The target is a thioesterase domain-containing protein.

Target sequence: MPISKTKIPNKMLSQDHFSSWLGIEIISVEIGRVKVGMTIRKEMLNSMGKAHGGISYSLADTAFGFSANTHGKYAVSIETSINHIEALEEGDYITAEAVTDVSKKKVGFNIVEVKRGDQLVALFKGVVYRTSKDWE

Starting minibinder: MVEFLQSYIDDPRLDARERLYARIILEYYYVAAAAVPEYSDDPGMMESLERFLRRRFLAIMRDYRRRRQ

Computed backbone of the complex, before any changes:
């Protein structure tokens, strides 16, 4: 039996030890639109006292994967990249909101906005291939 | 799509952040457009990409301009 599409991200997170270790939480889920959040912790800082760029990437990548899979098929990443716009500090709460093209085509496009409050701090972009395998 | 985003990049009336966002989306357009023929022969894919990126770009610009006020 296929899983409800909007329940896929919670199932993925429940089995995603890396995202759980980072403290990533799901804020909202719609088909093709997933928002997640996390707090920057001291152990995530580089030698300059700013969050490592990999932290923003990891949050955005999680949102990207969750959003891409809400179409009901297993989706695999083809290409991802991130542009860092603002530095992040310990204690900052950041969100990543992934928007995926909702078409049923084999190739899907995704933009993830990483924000601190209403300020855009990074822009993540991804392309997925939608396989024929259904989530169950 | 290129001309649309380039018009923002080249507009001297826009601030550096507005031009940066246009540049970022244009760079993604080239990467995503290159991926389409590798993985799909659907004739509507390029139109879908351009429509998606136009909508996302305009949303990012609106959010920035509202916050800047």
């Amino acid at each position: 039996m296929p899983i409800s599409k909007t329940k896929i991200p919670n199932k993925m997170l429940s089995q995603d030890h890396f995202s759980s270790w980072l403290g990533i939480e799901i804020i909202s889920v719609e088909i093709g639109r997933v928002k997640v959040g996390m707090t920057i912790r001291k152990e995530m800082l580089n030698s300059m006292g700013k969050a490592h760029g990999g932290i923003s990437y990891s949050l955005a990548d999680t949102a990207f994967g969750f959003s891409a899979n809400t179409h009901g098929k297993y989706a695999v990443s083809i290409e991802t990249s991130i542009n860092h716009i603002e530095a992040l500090e310990e204690g900052d709460y950041i969100t990543a909101e992934a928007v995926t093209d909702v078409s049923k085509k084999k190739v899907g496009f995704n933009i993830v906005e990483v924000k601190r409050g209403d300020q855009l701090v990074a822009l993540f972009k991804g392309v997925v291939y939608r396989t024929s395998k259904d989530w169950e | 799509m290129v001309e649309f985003l380039q018009s923002y990049i080249d507009d001297p009336r826009l601030d550096a952040r507005e031009r940066l966002y246009a540049r970022i989306i244009l760079e993604y357009y080239y990467v995503a457009a290159a991926a389409v023929p590798e993985y799909s022969d659907d004739p509507g894919m390029m139109e879908s990409l351009e429509r998606f990126l136009r909508r996302r770009f305009l949303a990012i610009m609106r959010d920035y301009r509202r916050r800047r006020q």

All structures and binding effects described here come from computation, not measurement.

Predicted affinity after Ala35Leu/Met45Gln stands above that of the starting design. In binder helix 2, Ala35 only grazes target Val127, whereas leucine reaches both Val127 and Glu79. In helix 3, Gln45 stays against target Lys105 and Phe109 and hydrogen-bonds to the Val107 backbone. Either mutation could supply the gain, and both enter the current lead.

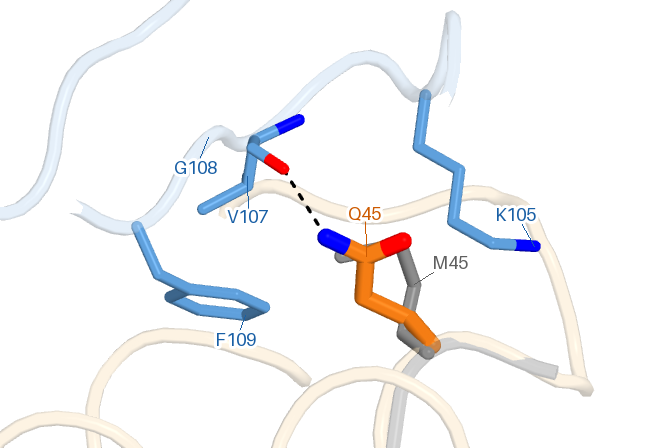
Met45Gln, with the old side chain gray, the new one orange, and target Lys105, Val107 and Phe109 blue. Each close-up shows one of several predicted models, with close polar atoms joined by dashes; a bond that most other predictions lack is treated as absent in the text.

The binder is next changed by Phe52Leu/Ile60Tyr, and predicted binding is severely impaired. In helix 3, Phe52 covers target Val99 to Asp101 and Phe109 to Ile111, a surface that leucine hardly reaches. Tyr60 trades target Leu123 for Leu120. Losing the broad aromatic contact is a likely cause, though it is not tested alone. Neither mutation is kept.

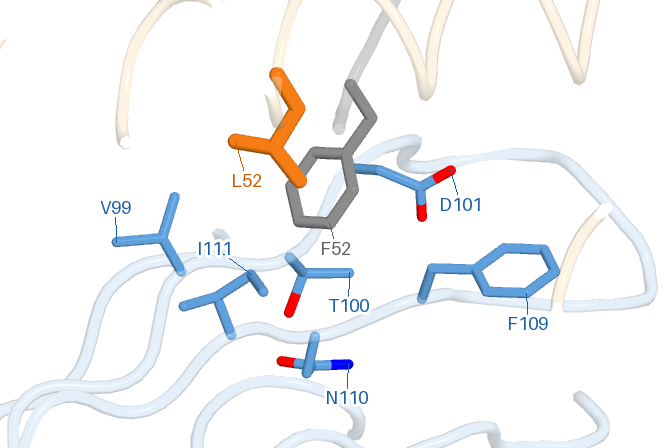
Phe52Leu beside target Val99, Asp101, Phe109 and Ile111.

The binder bearing Leu20Arg is predicted to stick better than the current lead. Leu20, in helix 2, has no stable partner, while arginine hydrogen-bonds to the backbone of target His84. A long hydrogen-bond donor appears to suit this spot, and the mutation is carried forward.

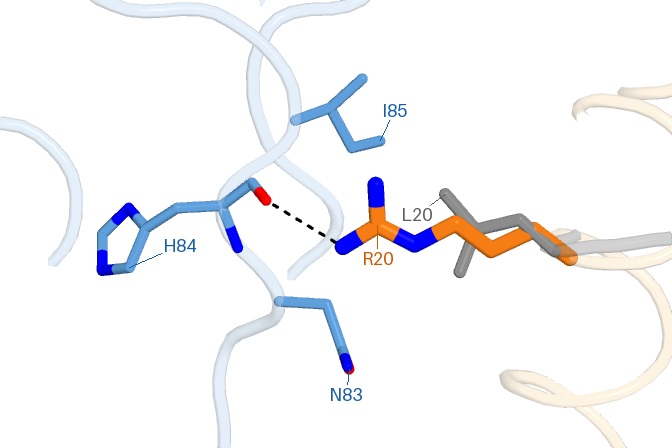
Leu20Arg near target Asn83, His84 and Ile85.

Gly44His/Arg56Trp, within binder helix 3, strongly disfavors modelled binding. Arg56 lies on target Val99 and Ile111 and forms a salt bridge with Glu113. Tryptophan keeps none of this, and the bridge from binder Asp63 to target Lys115 also disappears. His44 loses glycine's faint contact with target Lys105. Disruption around position 56 seems the larger problem, and the pair is dropped.

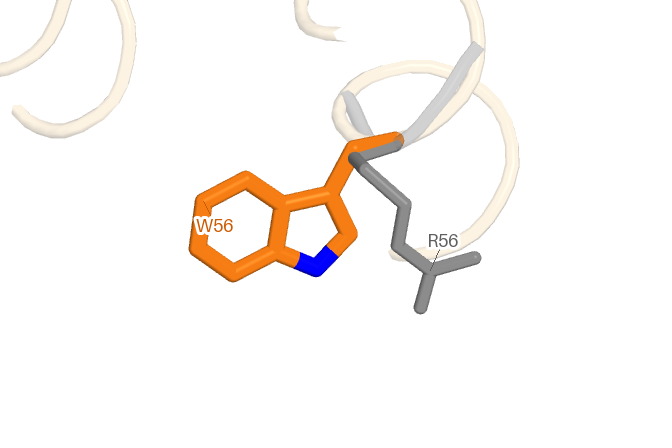
Arg56Trp, with the old binder laid onto the new pose and no target residue near enough to draw.

With Arg20Leu/Met61Leu, predicted binding worsens sharply. Leucine cannot make the bond from Arg20 to target His84, and binder Met61 has no regular target contact to lose. The variant cannot be placed reliably on the target, so its contacts offer no explanation. Earlier designs dock with Leu20, which casts some suspicion on Met61Leu. The current lead stays.

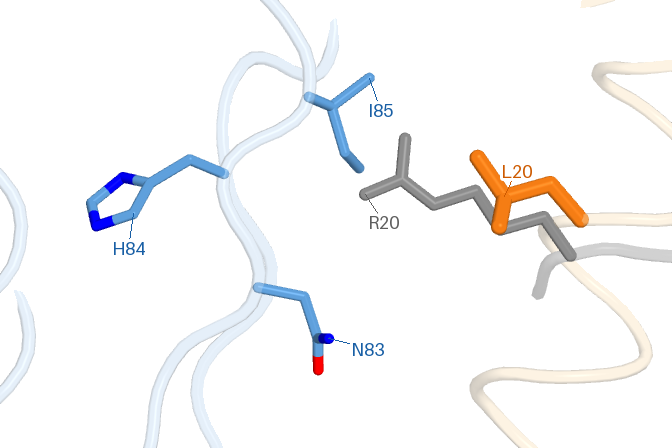
Arg20Leu with target Asn83, His84 and Ile85.

Computed affinity after Arg56Tyr/Ile60Ala stands about level with that of the current lead. Tyr56 still covers target Val99 and Ile111 and replaces the Glu113 salt bridge with a hydrogen bond. Ala60 gives up target Leu123, but binder Tyr21 picks up both Leu123 and Glu113, perhaps compensating. The step is not adopted.

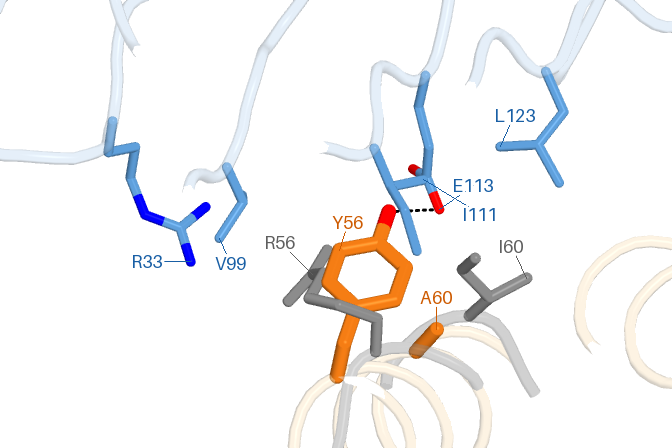
Arg56Tyr/Ile60Ala among target Arg33, Val99, Ile111, Glu113 and Leu123.

Changing the binder by Arg17Tyr/Gln45Tyr impairs predicted binding. In helix 2, Tyr17 remains against target Ile85 but offers Glu86 a hydrogen bond in place of a salt bridge. Tyr45 preserves glutamine's bonds to the backbone of target Lys106 and Val107 and adds contact with Phe109. The lost charge pair may outweigh that addition, and both mutations are set aside.

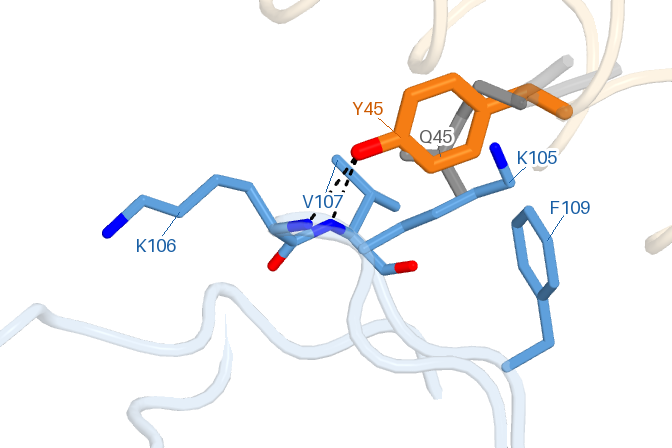
Gln45Tyr beside target Lys105, Lys106, Val107 and Phe109.

The binder bearing Tyr28Phe/Pro37Asp is expected to hold the target better than the current lead. In helix 2, Phe28 keeps the ring against target Ile111 and Lys125 to Val127, while shedding tyrosine's hydrogen bonds to the Asn110 and Gly126 backbone. Binder Leu35, Gln45 and Leu53 gain contacts with target Ile78, Phe109 and Ile111, respectively. Asp37 has no lasting target contact, but replacing proline may steady the helix. Closer seating or a better helix could explain the gain, and both mutations are kept.

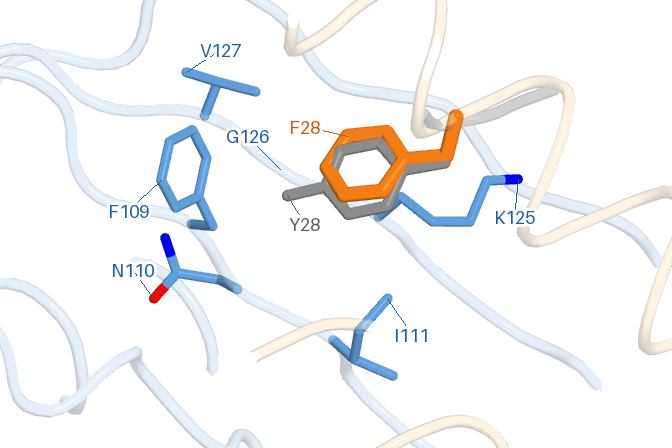
Tyr28Phe against target Phe109 to Ile111 and Lys125 to Val127.

Arg17Trp/Arg67Trp, within the binding region, strongly disfavors predicted binding. Trp17 still touches target Ile85 but loses the Glu86 salt bridge. Trp67, late in helix 3, stays beside target Asp118 and Gln119 but loses its bond to the Asp118 backbone. Binder Arg20 also releases target His84. Bulk seems a poor substitute for these polar links, and the pair is rejected.

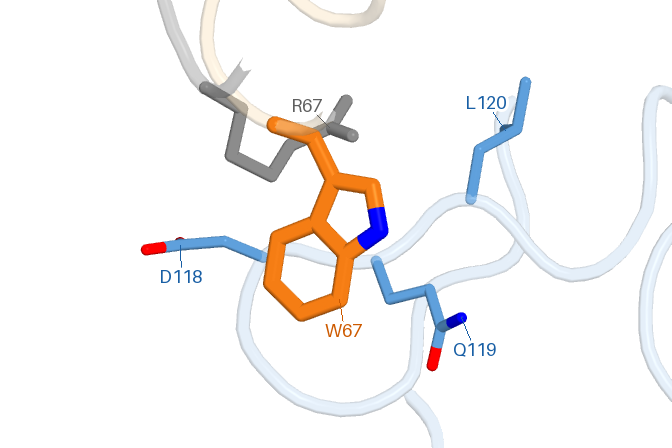
Arg67Trp near target Asp118, Gln119 and Leu120.

For Phe28Met, the computed consequence is weaker binding. Methionine keeps target Ile111 and Lys125 but shifts from Gly126 and Val127 toward Leu123 and Phe124. This isolated change suggests that a flat ring fits the strand surface better than a flexible chain, so Phe28 remains.

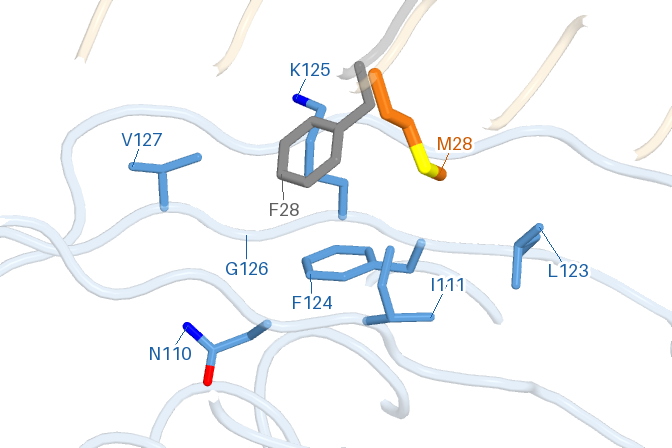
Phe28Met with target Ile111 and Leu123 to Val127.

Predicted affinity after Phe28Gln/Tyr39Ala falls far below that of the current lead. Of the ring's target partners, Gln28 retains only Lys125. Further along helix 2, Ala39 loses tyrosine's contacts with target Ile78 and Tyr129. Both mutations strip aromatic cover from largely nonpolar patches, so both may contribute, and neither is retained.

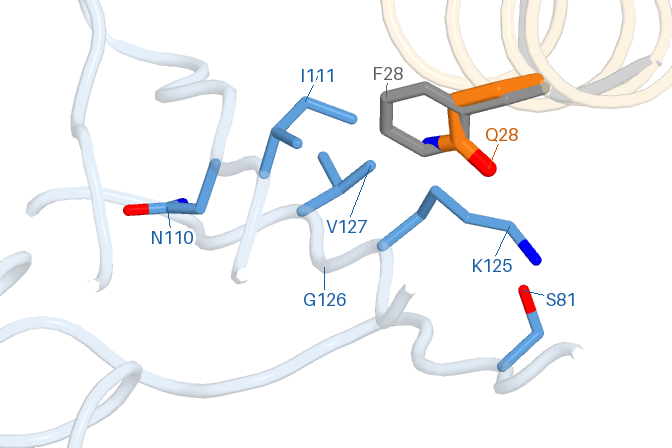
Phe28Gln near target Ile111, Lys125, Gly126 and Val127.

The next step introduces Leu35Tyr/Arg56Val, and modelled binding suffers. Tyr35 keeps leucine's partners and hydrogen-bonds to target Glu79, but binder Tyr39 loses target Ile78 and binder Gln45 loses its bond to target Lys106. Val56 reaches target Ile111 but no longer Val99 or Glu113. The new bond apparently cannot repay these losses, and the current lead is unchanged.

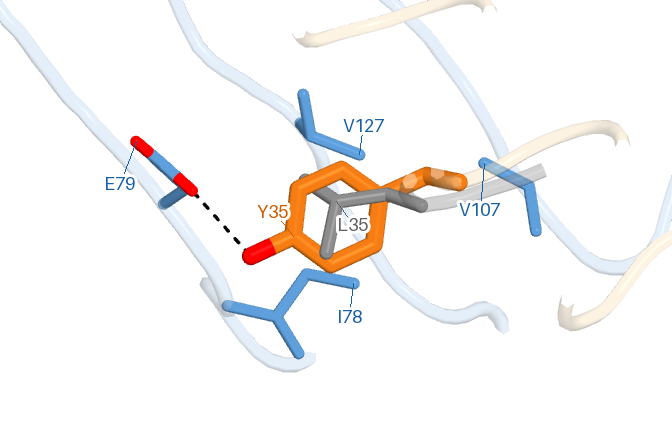
Leu35Tyr beside target Ile78, Glu79, Val107 and Val127.

The binder bearing Leu35Phe/Leu53Tyr is predicted to stick less well than the current lead. The rings meet the same target residues as the leucines: Ile78, Glu79 and Val127 for position 35, and Ile111 for position 53. Binder Phe28, however, loses target Gly126 and Val127, suggesting that the extra bulk shifts helix 2. Both leucines stay.

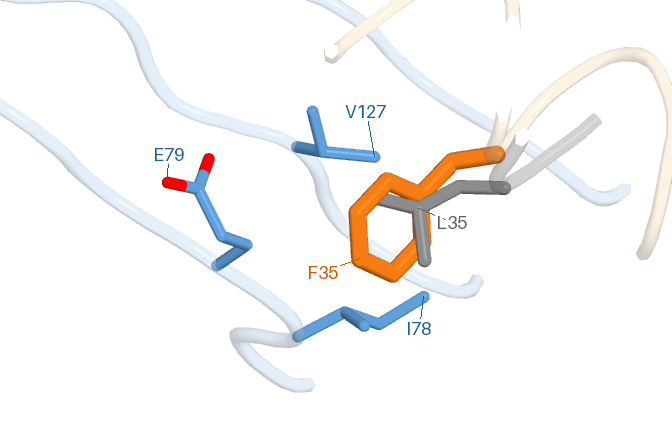
Leu35Phe against target Ile78, Glu79 and Val127.

Ala32Tyr/Asp63His, on the binding face, heavily disfavors computed binding. In helix 2, Ala32 touches only target Phe109. Tyrosine adds Lys125, Val127 and a bond to the Asn110 backbone, but seems to displace binder Phe28 from target Gly126 and Val127. His63 exchanges the salt bridge to target Lys115 for a backbone bond to Asp118. Crowding, lost charge or both may be responsible, and the pair is discarded.

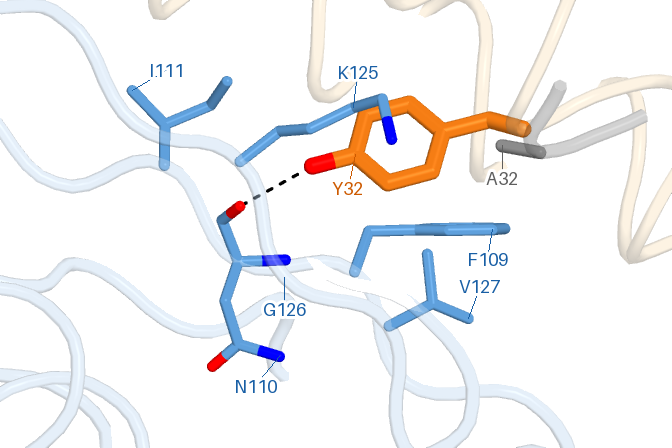
Ala32Tyr among target Phe109, Asn110, Lys125 and Val127.

With Ala32Val/Gln45Phe, the prediction is much weaker binding. Val32 still meets target Phe109, although binder Val36 loses that contact. Phe45 rests on target Lys105, Val107 and Phe109 without glutamine's backbone hydrogen bonds. Those missing bonds may matter, as may valine's poorer fit in a helix. Neither mutation goes forward.

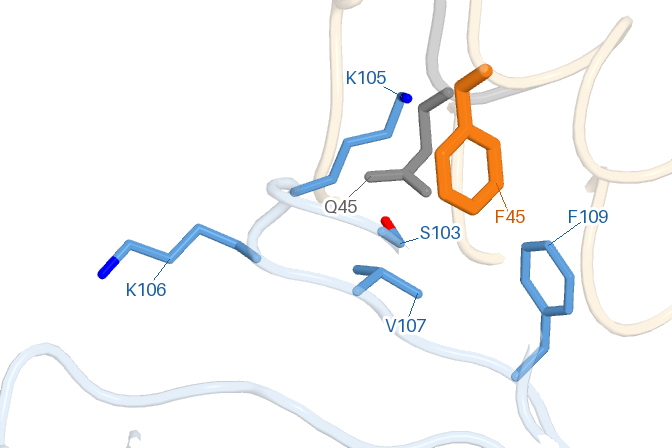
Gln45Phe beside target Lys105, Lys106, Val107 and Phe109.

Expected affinity after Phe28Trp/Gln45Asp stands below that of the current lead. Trp28 retains the phenylalanine contacts and adds a hydrogen bond to target Glu79. Asp45 touches only target Lys105, losing Phe109 and the bonds to Lys106 and Val107. Aspartate is shorter and cannot donate as glutamine does, which plausibly explains the decline, though tryptophan's effect is unresolved. The step is not kept.

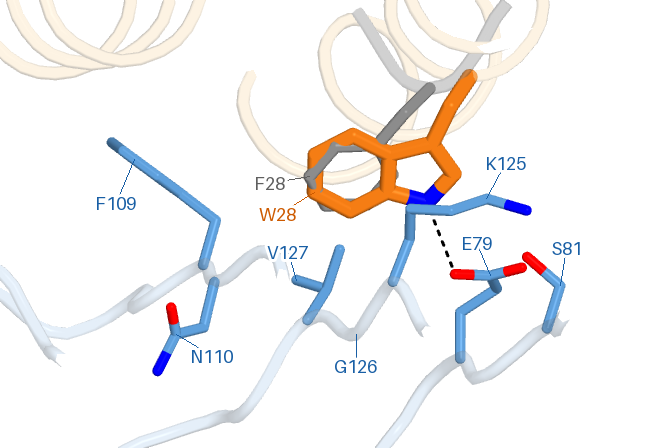
Phe28Trp with target Glu79, Phe109 and Lys125 to Val127.

When the binder is changed by Ile25Tyr/Gln45Asp, predicted binding weakens. In helix 2, Tyr25 settles against target Ile111 and Leu123, which isoleucine only skims. Asp45 again keeps just target Lys105. The repeated loss points toward aspartate, although it is never tested alone, and the pair is dropped.

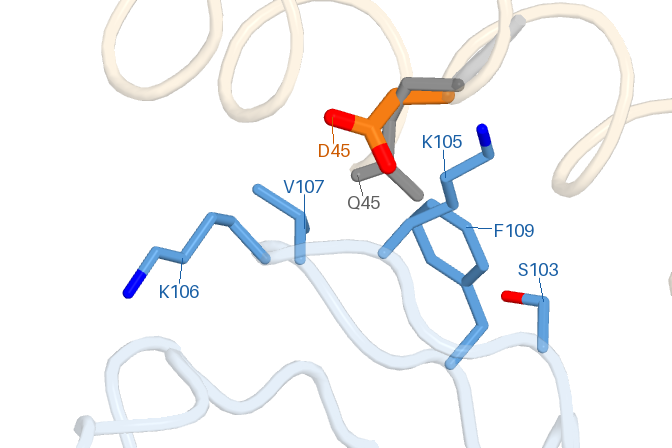
Gln45Asp near target Lys105, Lys106, Val107 and Phe109.

The best design carries Leu20Arg/Tyr28Phe/Ala35Leu/Pro37Asp/Met45Gln and is predicted to bind far better than the starting minibinder, with a confidently modelled interface.

Final sequence: MVEFLQSYIDDPRLDARERRYARIILEFYYVAAALVDEYSDDPGQMESLERFLRRRFLAIMRDYRRRRQ

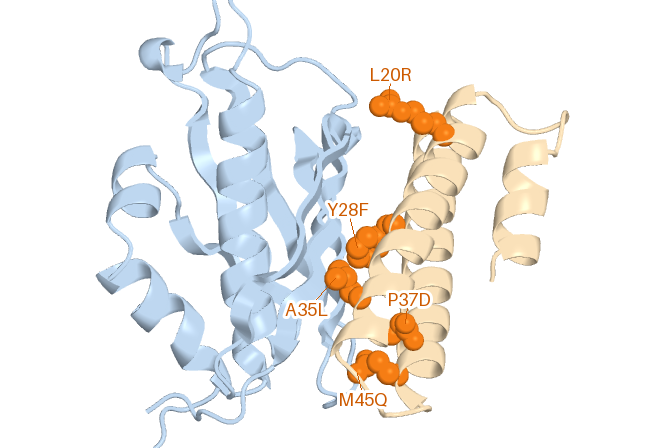
The whole final complex, with the target pale blue, the binder pale orange and side chains that differ from the start as orange spheres.

The predictions favor two helices laying a closely fitted nonpolar face across the target's strands, around Phe109, Ile111 and Val127. Binder Phe28 and Phe52 supply broad aromatic contacts, supported by Leu35, Tyr39, Leu53 and a small Ala32. Designs that remove the rings at 28, 39 or 52, or add bulk to Ala32, Leu35 or Leu53, fare worse, though most of that evidence comes from paired mutations. Aspartate in place of proline at 37 accompanies a gain without engaging the target.

Around this core, the predictions favor polar side chains that reach the target's backbone: binder Arg20 to His84, Gln45 to Lys106 and Val107, and Arg67 to Asp118. They also favor keeping binder Arg17 opposite target Glu86. Position 56 appears to need both cover for target Val99 and Ile111 and a polar link to Glu113, which arginine and tyrosine provide and valine and tryptophan do not. The bridge from binder Asp63 to target Lys115 is less clearly needed, since one variant loses it at little net cost. The changes to avoid are aspartate or phenylalanine at 45, tryptophan in place of the arginines at 17, 56 and 67, and added contacts that come at the expense of Phe28's seat on the target.